The target was an ABM domain-containing protein from Streptomyces, possibly just one domain of it: MPLPETNDAGRGSVMFVNRFTLSGSAEDFEAAFAGTAEFLCRRPGFRWHTLLVPAETGHRAAGTRPQYVNVAVWDDEASFRAALAHPNFPAHAAALRALSTSEPALYRHRQVRVAPDVPAPSGPGGWSV

The starting binder was a 124-residue nanobody: QVQLVETGGGLVQPGGSLRLSCTASGFTFSDYWMNWVRQAPGKGLEWLSLIQNKDGHPSYADSVKGRFTISRDNAKNTLYLQMNSLQPDDTAVYFCAREDFKDPLQLWNARLHWGQGTQVTVSS

Modelled complex:
Amino acid sequence: MPLPETNDAGRGSVMFVNRFTLSGSAEDFEAAFAGTAEFLCRRPGFRWHTLLVPAETGHRAAGTRPQYVNVAVWDDEASFRAALAHPNFPAHAAALRALSTSEPALYRHRQVRVAPDVPAPSGPGGWSV
Amino acid sequence: QVQLVETGGGLVQPGGSLRLSCTASGFTFSDYWMNWVRQAPGKGLEWLSLIQNKDGHPSYADSVKGRFTISRDNAKNTLYLQMNSLQPDDTAVYFCAREDFKDPLQLWNARLHWGQGTQVTVSS
Repeated sequence: MPLPETNDAGRGSVMFVNRFTLSGSAEDFEAAFAGTAEFLCRRPGFRWHTLLVPAETGHRAAGTRPQYVNVAVWDDEASFRAALAHPNFPAHAAALRALSTSEPALYRHRQVRVAPDVPAPSGPGGWSV
Repeated sequence: QVQLVETGGGLVQPGGSLRLSCTASGFTFSDYWMNWVRQAPGKGLEWLSLIQNKDGHPSYADSVKGRFTISRDNAKNTLYLQMNSLQPDDTAVYFCAREDFKDPLQLWNARLHWGQGTQVTVSS
């Protein structure tokens, strides 16, 4: 059975998700990531991103490397791919790979739900479909 | 079989210069992006520079920009790193590495195929 088409709210925009497992220090990784994010946020079609850490308050198991997740939204796949094709992107990616391994993936919205009484966000950084 | 062999390391005085070479075999060298990476004693890996396929655009880490120059000779299947104004903090094992990706999305997690490395020691 083919999947149903996305609703109009999810049409066009894409969500990039990348999970990083650190091999270097968290301080060095966050500095390199900030430089990468500063570069990418200036590319045409960028909407917003957030860098996430696990919300758990407990201890990590011994030997577990720190993890981060980046979630970013772009106007469309073409804008996202143009940003990655920029001649200066490879240096940012290389800096992060020296400090981590990662699992990048690009997604389209399949279904979007918003709580009935939540006002639609306006302005940069708000969630929107 | 993919092989990368670095040469040209050695002992050099502070302020000196050294040129590293990386000879490639087992693949079409001109089709691949190439990197230099180093590891100082007791430290993690530090990315230094890359050069895109063919005679493509070079990129540098801030720590070496202006002092190091990456280049390639596709006819000789050889990657170079010219290192000038060397300081004791540049002491490390230097590796060349091939990018192993087909799509720019893979730049985030592209595998690197590494050489064996060459030791550079900057000391008076």

The site was largely helical, taking in target Thr36, Leu40 and much of the stretch from Phe80 to Ala98, with Phe16, Asn18, Phe20, Ser102 and Pro104 contributed by strands. Residues are numbered sequentially along each chain, not by an antibody scheme. All structures and outcomes here were predicted rather than measured, and real binding may differ.

At the start, most contacts came from the nanobody's third binding loop, CDR3. Its Pro104, Leu105, Leu107 and Trp108 lay against mainly nonpolar target side chains, while its Glu99 and Asp103 formed salt bridges with target Arg97 and Arg81, respectively. Binder Trp33 in CDR1 and Leu50 in CDR2 rested on target Pro90, and framework Trp47 covered target Ala91 and Ala94. Each step was made from the best design so far, called the baseline, and compared with it.

The first step, W108V, was disfavored by the calculation. Binder Trp108 had contacted target Phe16, Phe20, Thr36, Leu40, Leu84, Phe89, Leu96 and Pro104, and had made a backbone hydrogen bond to target Ser102. With valine there, the nanobody could not be placed reliably. A short, branched side chain probably could not span the hydrophobic pocket that the indole ring had occupied.

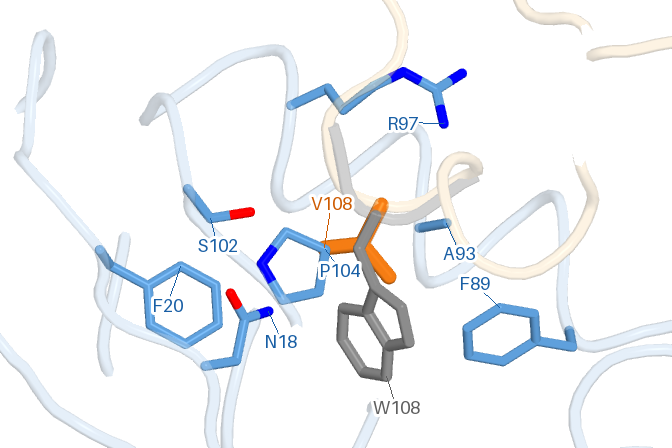
W108V is shown with the old side chain in gray, the new one in orange, and target residues including Phe20, Phe89 and Pro104 in blue. Here and below, any dashes link polar atoms that lie close in one sampled model; the text follows the consensus of the predictions, so the two can differ.

The calculation strongly disfavored L50D/W108L. Binder Leu50 had lain against target Pro90 and binder Trp108 had filled the pocket, but the variant had no dependable binding geometry. Aspartate would put a charge beside a nonpolar ring, and leucine would leave part of the pocket empty. Either could have hurt, and this step did not separate them.

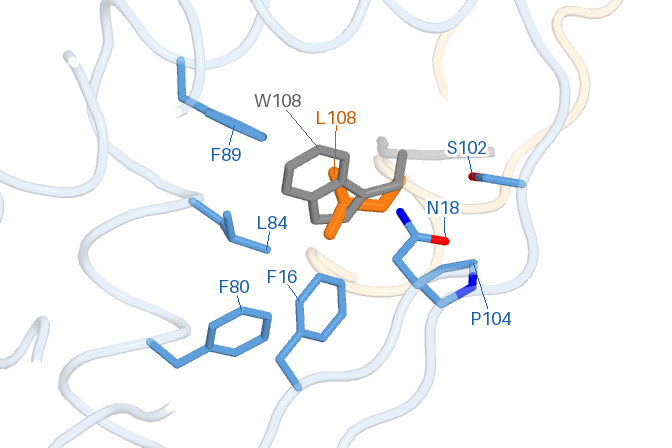
W108L is shown among target residues including Phe16, Phe80, Leu84 and Phe89.

A110Y, in CDR3, was disfavored. Binder Ala110 had only grazed target Arg97, and with tyrosine the position of the nanobody became uncertain. A light contact does not always mean spare room, and the large ring may have crowded the target or disturbed the loop. The starting design remained the baseline.

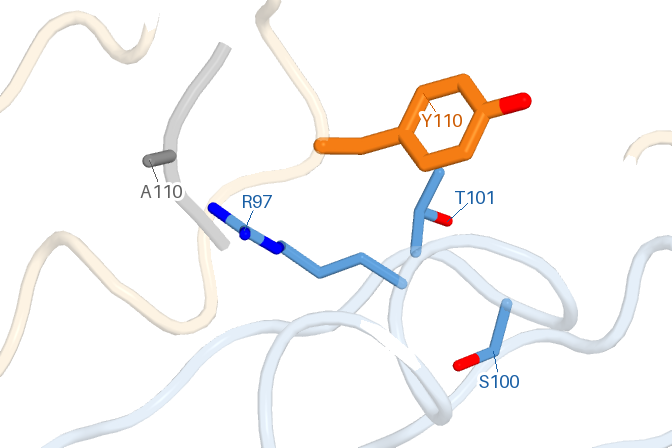
A110Y is overlaid on the earlier design's pose, beside target Arg97, Ser100 and Thr101.

H57Y/F101H was strongly favored by the calculation, and both mutations entered the baseline. In CDR2, His57 had only brushed target Pro87 and Asn88, whereas Tyr57 settled against Pro87. Aromatic faces pair well with proline rings, which may explain some of the gain. Binder position 101, in CDR3, made no consistent target contact as either phenylalanine or histidine, but an indirect effect was possible, so the credit belongs to the pair. Elsewhere, binder Ala110 came to rest on target Arg97, and binder Trp108 lost its contact with target Leu84.

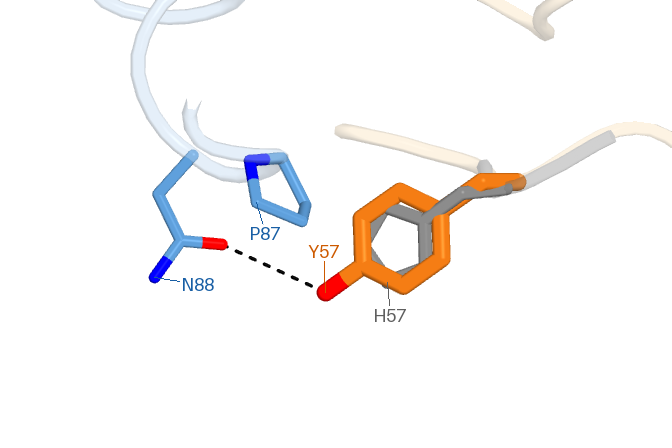
H57Y is shown next to target Pro87 and Asn88.

Against this new baseline, Y57W/L112D was strongly disfavored. Binder Tyr57 had lain on target Pro87, and Leu112 in CDR3 had been just within reach of target Arg97. The variant's complex was too uncertain for new contacts to be read. Tryptophan may have been too bulky, or aspartate a poor substitute for a nonpolar side chain despite the nearby positive charge.

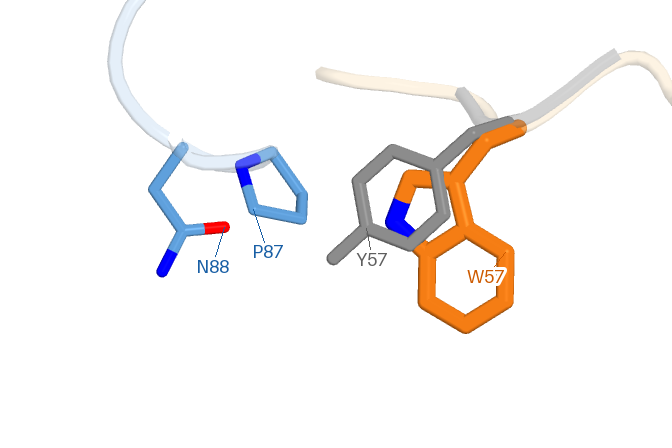
Y57W is superimposed on the earlier design's pose, near target Pro87 and Asn88.

S59G/W108M was also disfavored by a wide margin, with no trustworthy placement on the target. Ser59 in CDR2 had contacted target Ala91, and glycine removed that side chain while allowing more backbone freedom. Methionine kept binder position 108 hydrophobic but lacked the broad, rigid ring that had occupied the pocket. Both changes could have made the binding surface less well defined.

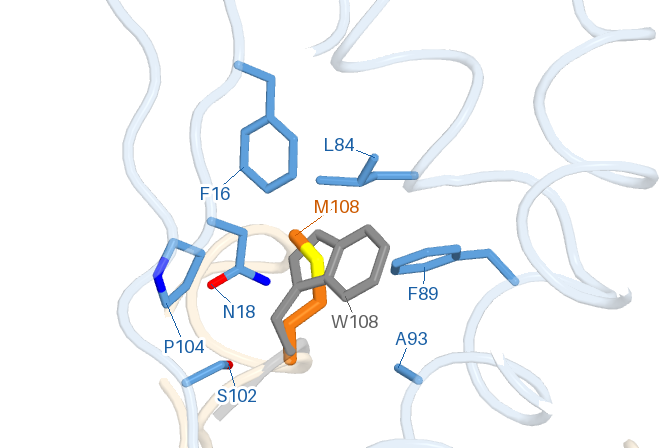
W108M is shown with target residues including Phe16, Leu84, Phe89 and Pro104.

The calculation favored L112Y, which was carried forward. Where binder Leu112 had hardly reached target Arg97, Tyr112 both lay against it and hydrogen-bonded to it. Tyrosine plausibly suited this spot because it offers arginine a flat surface and a polar hydroxyl together. Binder Trp108 also regained its contact with target Leu84.

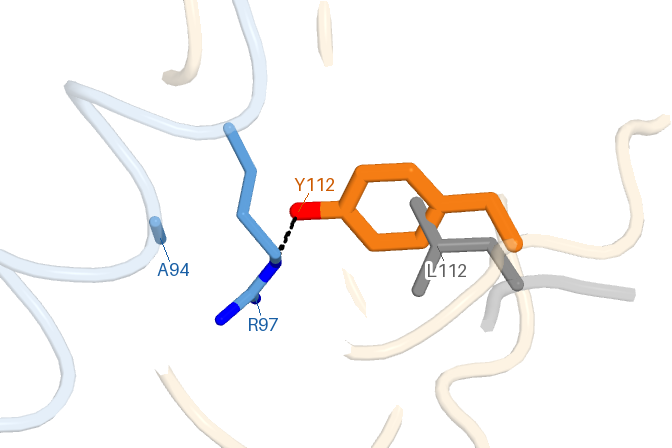
L112Y is shown beside target Ala94 and Arg97.

W108F was strongly disfavored. Binder Phe108 kept the backbone hydrogen bond to target Ser102 and still touched target Phe16, Leu84, Phe89 and Pro104, but it no longer reached Phe20, Thr36, Leu40 or Leu96. A new contact between binder Leu105 and target Pro104 did not compensate. This single mutation suggested that being aromatic was not enough, and that the pocket called for the full reach of tryptophan.

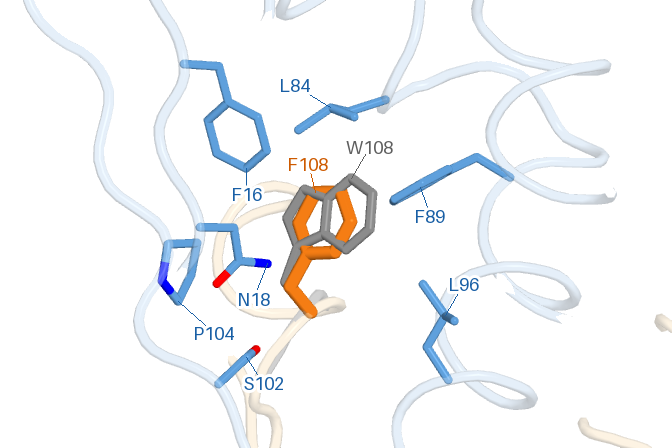
W108F is shown among target residues including Phe16, Leu84, Phe89 and Leu96.

The next step, A110D, was heavily disfavored by the calculation. Binder Ala110 had sat against target Arg97, and the aspartate variant gave no reliable complex. Opposite charges do not guarantee a useful salt bridge. A carboxylate needs room and the right orientation to repay the cost of shedding water, and here it may have had neither.

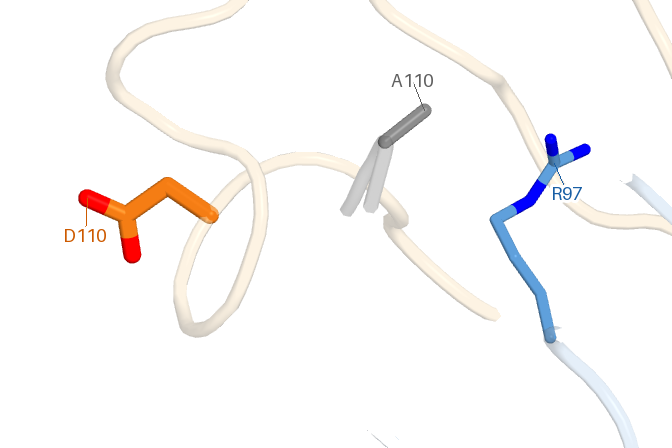
A110D is overlaid on the earlier design's pose, next to target Arg97.

A110R was strongly disfavored as well. The small side chain touching target Arg97 became a long, positive one, and the nanobody's placement was again unresolved. Charge repulsion could have contributed, but tyrosine, aspartate and arginine had all lost to alanine at binder position 110. The simplest shared explanation was a lack of space.

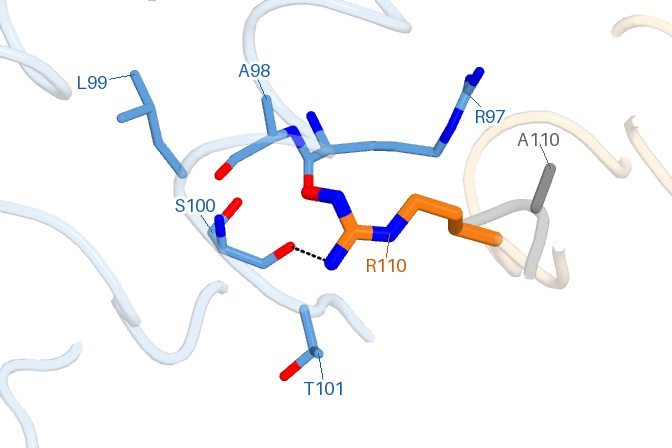
A110R is shown along the target stretch from Arg97 to Thr101.

The calculation strongly disfavored P104L/W108N and gave no clear arrangement for the complex. Binder Pro104 had contacted target Leu84, and its ring may also have helped to shape CDR3. Asparagine at binder position 108 offered a small polar amide to the mostly nonpolar pocket that tryptophan had filled. Since replacing Trp108 had been costly on its own, this step said little about the proline.

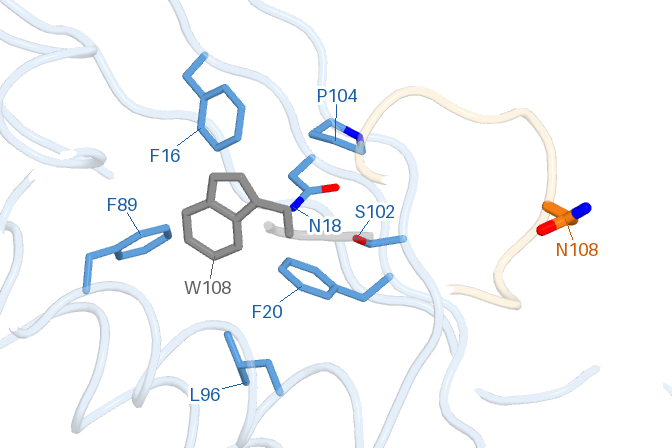
W108N is placed on the earlier design's pose, among target residues including Phe16, Phe20, Phe89 and Leu96.

W108A was disfavored by a large margin. Only a methyl group remained in place of the binder's pocket-filling side chain, and no convincing bound position emerged. Alanine could in principle still make the backbone hydrogen bond to target Ser102, so the result pointed again to the importance of the indole.

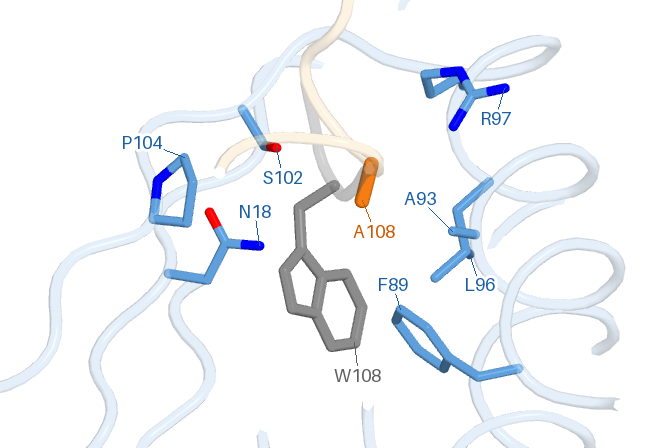
W108A is superimposed on the earlier design's pose, with target residues including Phe89, Leu96 and Ser102.

Q52N/K102E was strongly disfavored by the calculation. Gln52 in CDR2 had only skimmed target Pro90, and Lys102 in CDR3 had no lasting target contact. One mutation shortened an amide side chain and the other reversed a charge, after which the nanobody could not be positioned with confidence. The baseline contacts did not explain so large an effect.

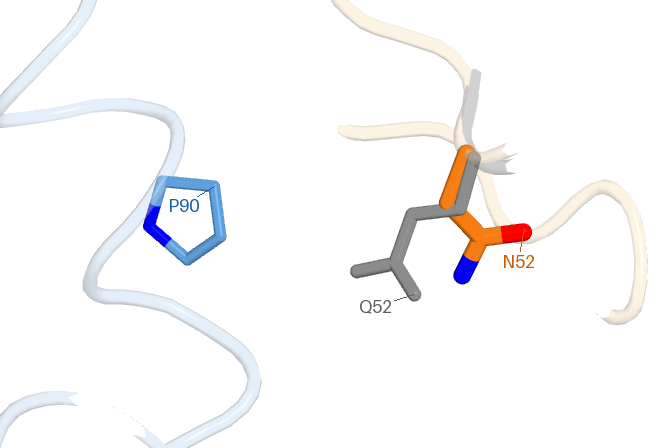
Q52N is shown near target Pro90.

Y57T/N109D was disfavored. In this baseline binder Tyr57 touched target Pro87 and Asn88 only lightly, and Thr57 made no consistent contact. In CDR3, Asp109 stayed against target Pro104 but lost the hydrogen bond that Asn109 had made to the backbone of target Ser102. Aspartate lacks the amide donor of asparagine, which may explain the missing bond, although either mutation could have caused the decline.

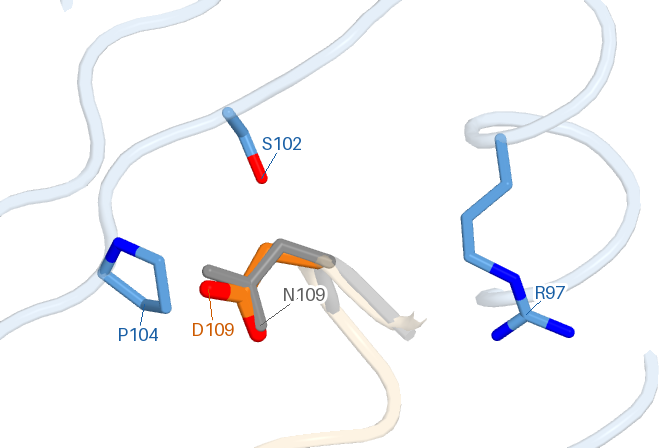
N109D is shown with target Arg97, Ser102 and Pro104.

The calculation disfavored Y112D. Binder Asp112 formed a salt bridge with target Arg97, replacing the packing and hydrogen bond of tyrosine. Binder Tyr57 also gained a hydrogen bond to target Asn88, and binder Asn109 a contact with target Ser102. A second acid may have added little to an arginine that binder Glu99 had paired with from the start, while the ring's surface was lost. Tyr112 stayed in the baseline.

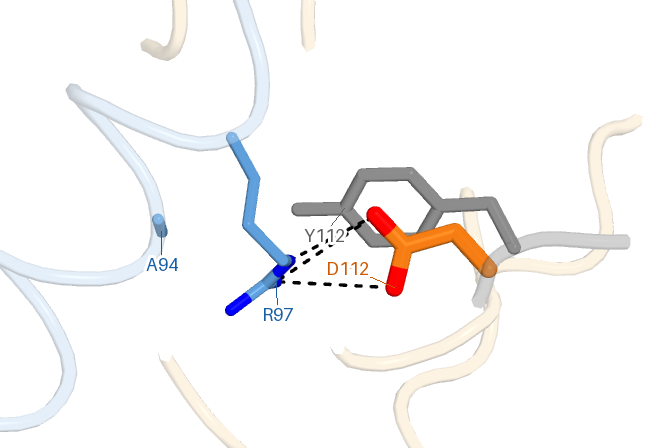
Y112D is shown beside target Ala94 and Arg97.

L107V, in CDR3, was strongly disfavored. Like leucine, binder Val107 contacted target Phe89 and made a backbone hydrogen bond to target Arg97, but nearby binder Leu105 lost its contact with target Leu84. Valine is shorter and branches closer to the backbone, so it may have shifted how the loop sat. The contact changes alone seemed too modest to explain the size of the penalty.

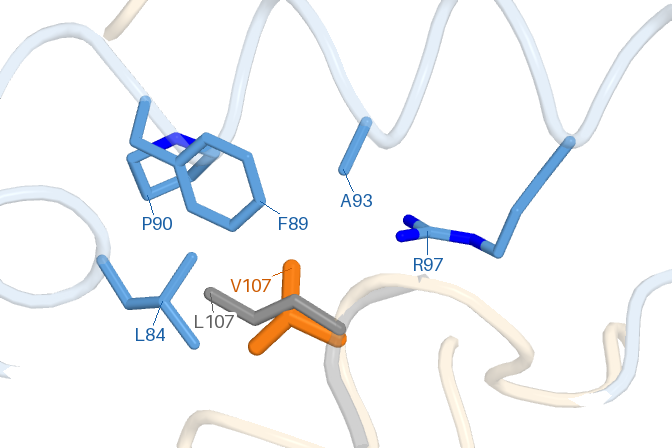
L107V is shown among target residues including Leu84, Phe89, Pro90 and Arg97.

W33F, in CDR1, was favored by the calculation and was kept. Binder Phe33 rested on target Pro90 as tryptophan had, and the differences appeared elsewhere. Binder Gln52 gained a hydrogen bond to the backbone of target Pro87, binder Tyr57 gained one to target Asn88, and binder Pro104 reached target Ala85. Binder Asn109 lost its bond to the backbone of target Ser102. The smaller ring may have let the neighboring loops settle more closely around this part of the target.

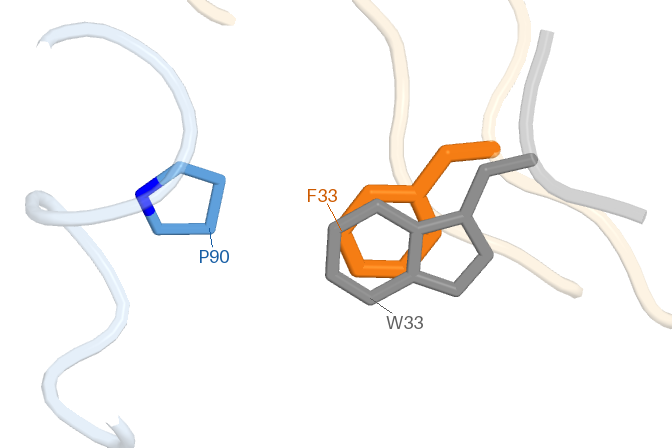
W33F is shown next to target Pro90.

The best design overall carried W33F/H57Y/F101H/L112Y. It was strongly favored over the starting nanobody, and its interface was predicted with confidence.

Its sequence was: QVQLVETGGGLVQPGGSLRLSCTASGFTFSDYFMNWVRQAPGKGLEWLSLIQNKDGYPSYADSVKGRFTISRDNAKNTLYLQMNSLQPDDTAVYFCAREDHKDPLQLWNARYHWGQGTQVTVSS

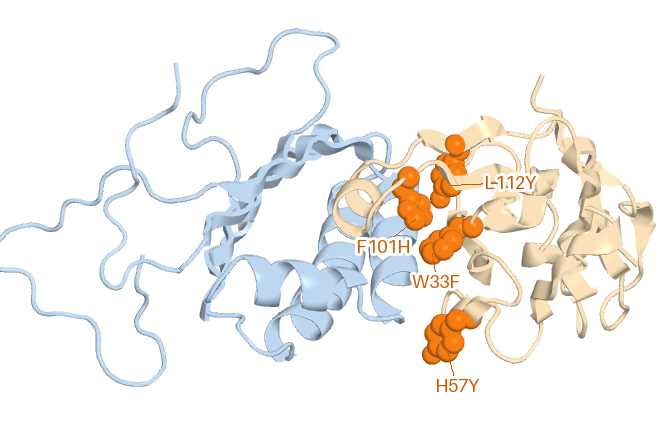
The final complex is shown with the target in pale blue, the binder in pale orange, and the side chains that differ from the start as orange spheres.

Above all, the predictions favored a binder with tryptophan at position 108, reaching across the pocket lined by target Phe16, Phe20, Leu40, Phe89, Leu96 and their neighbors. Every design that replaced it was disfavored, even with phenylalanine. Binder Pro104, Leu105 and Leu107 extended this nonpolar surface over target Phe80, Leu84 and Phe89, and leucine was much preferred to valine at 107.

Around target Arg97, the favored arrangement combined a salt bridge from binder Glu99, a small alanine at 110 and a tyrosine at 112. Around target Pro87 to Pro90, it placed aromatic rings on the prolines, with phenylalanine preferred to tryptophan at binder position 33 and tyrosine at 57, though Tyr57 was only introduced together with His101. Binder Trp47, Leu50, Gln52 and Asn109 supplied further contacts whose individual worth was not isolated. The predictions argued against shrinking binder residues 107 or 108, adding bulk or charge at 110, and trading the ring at 112 for an acid simply because an arginine lay nearby.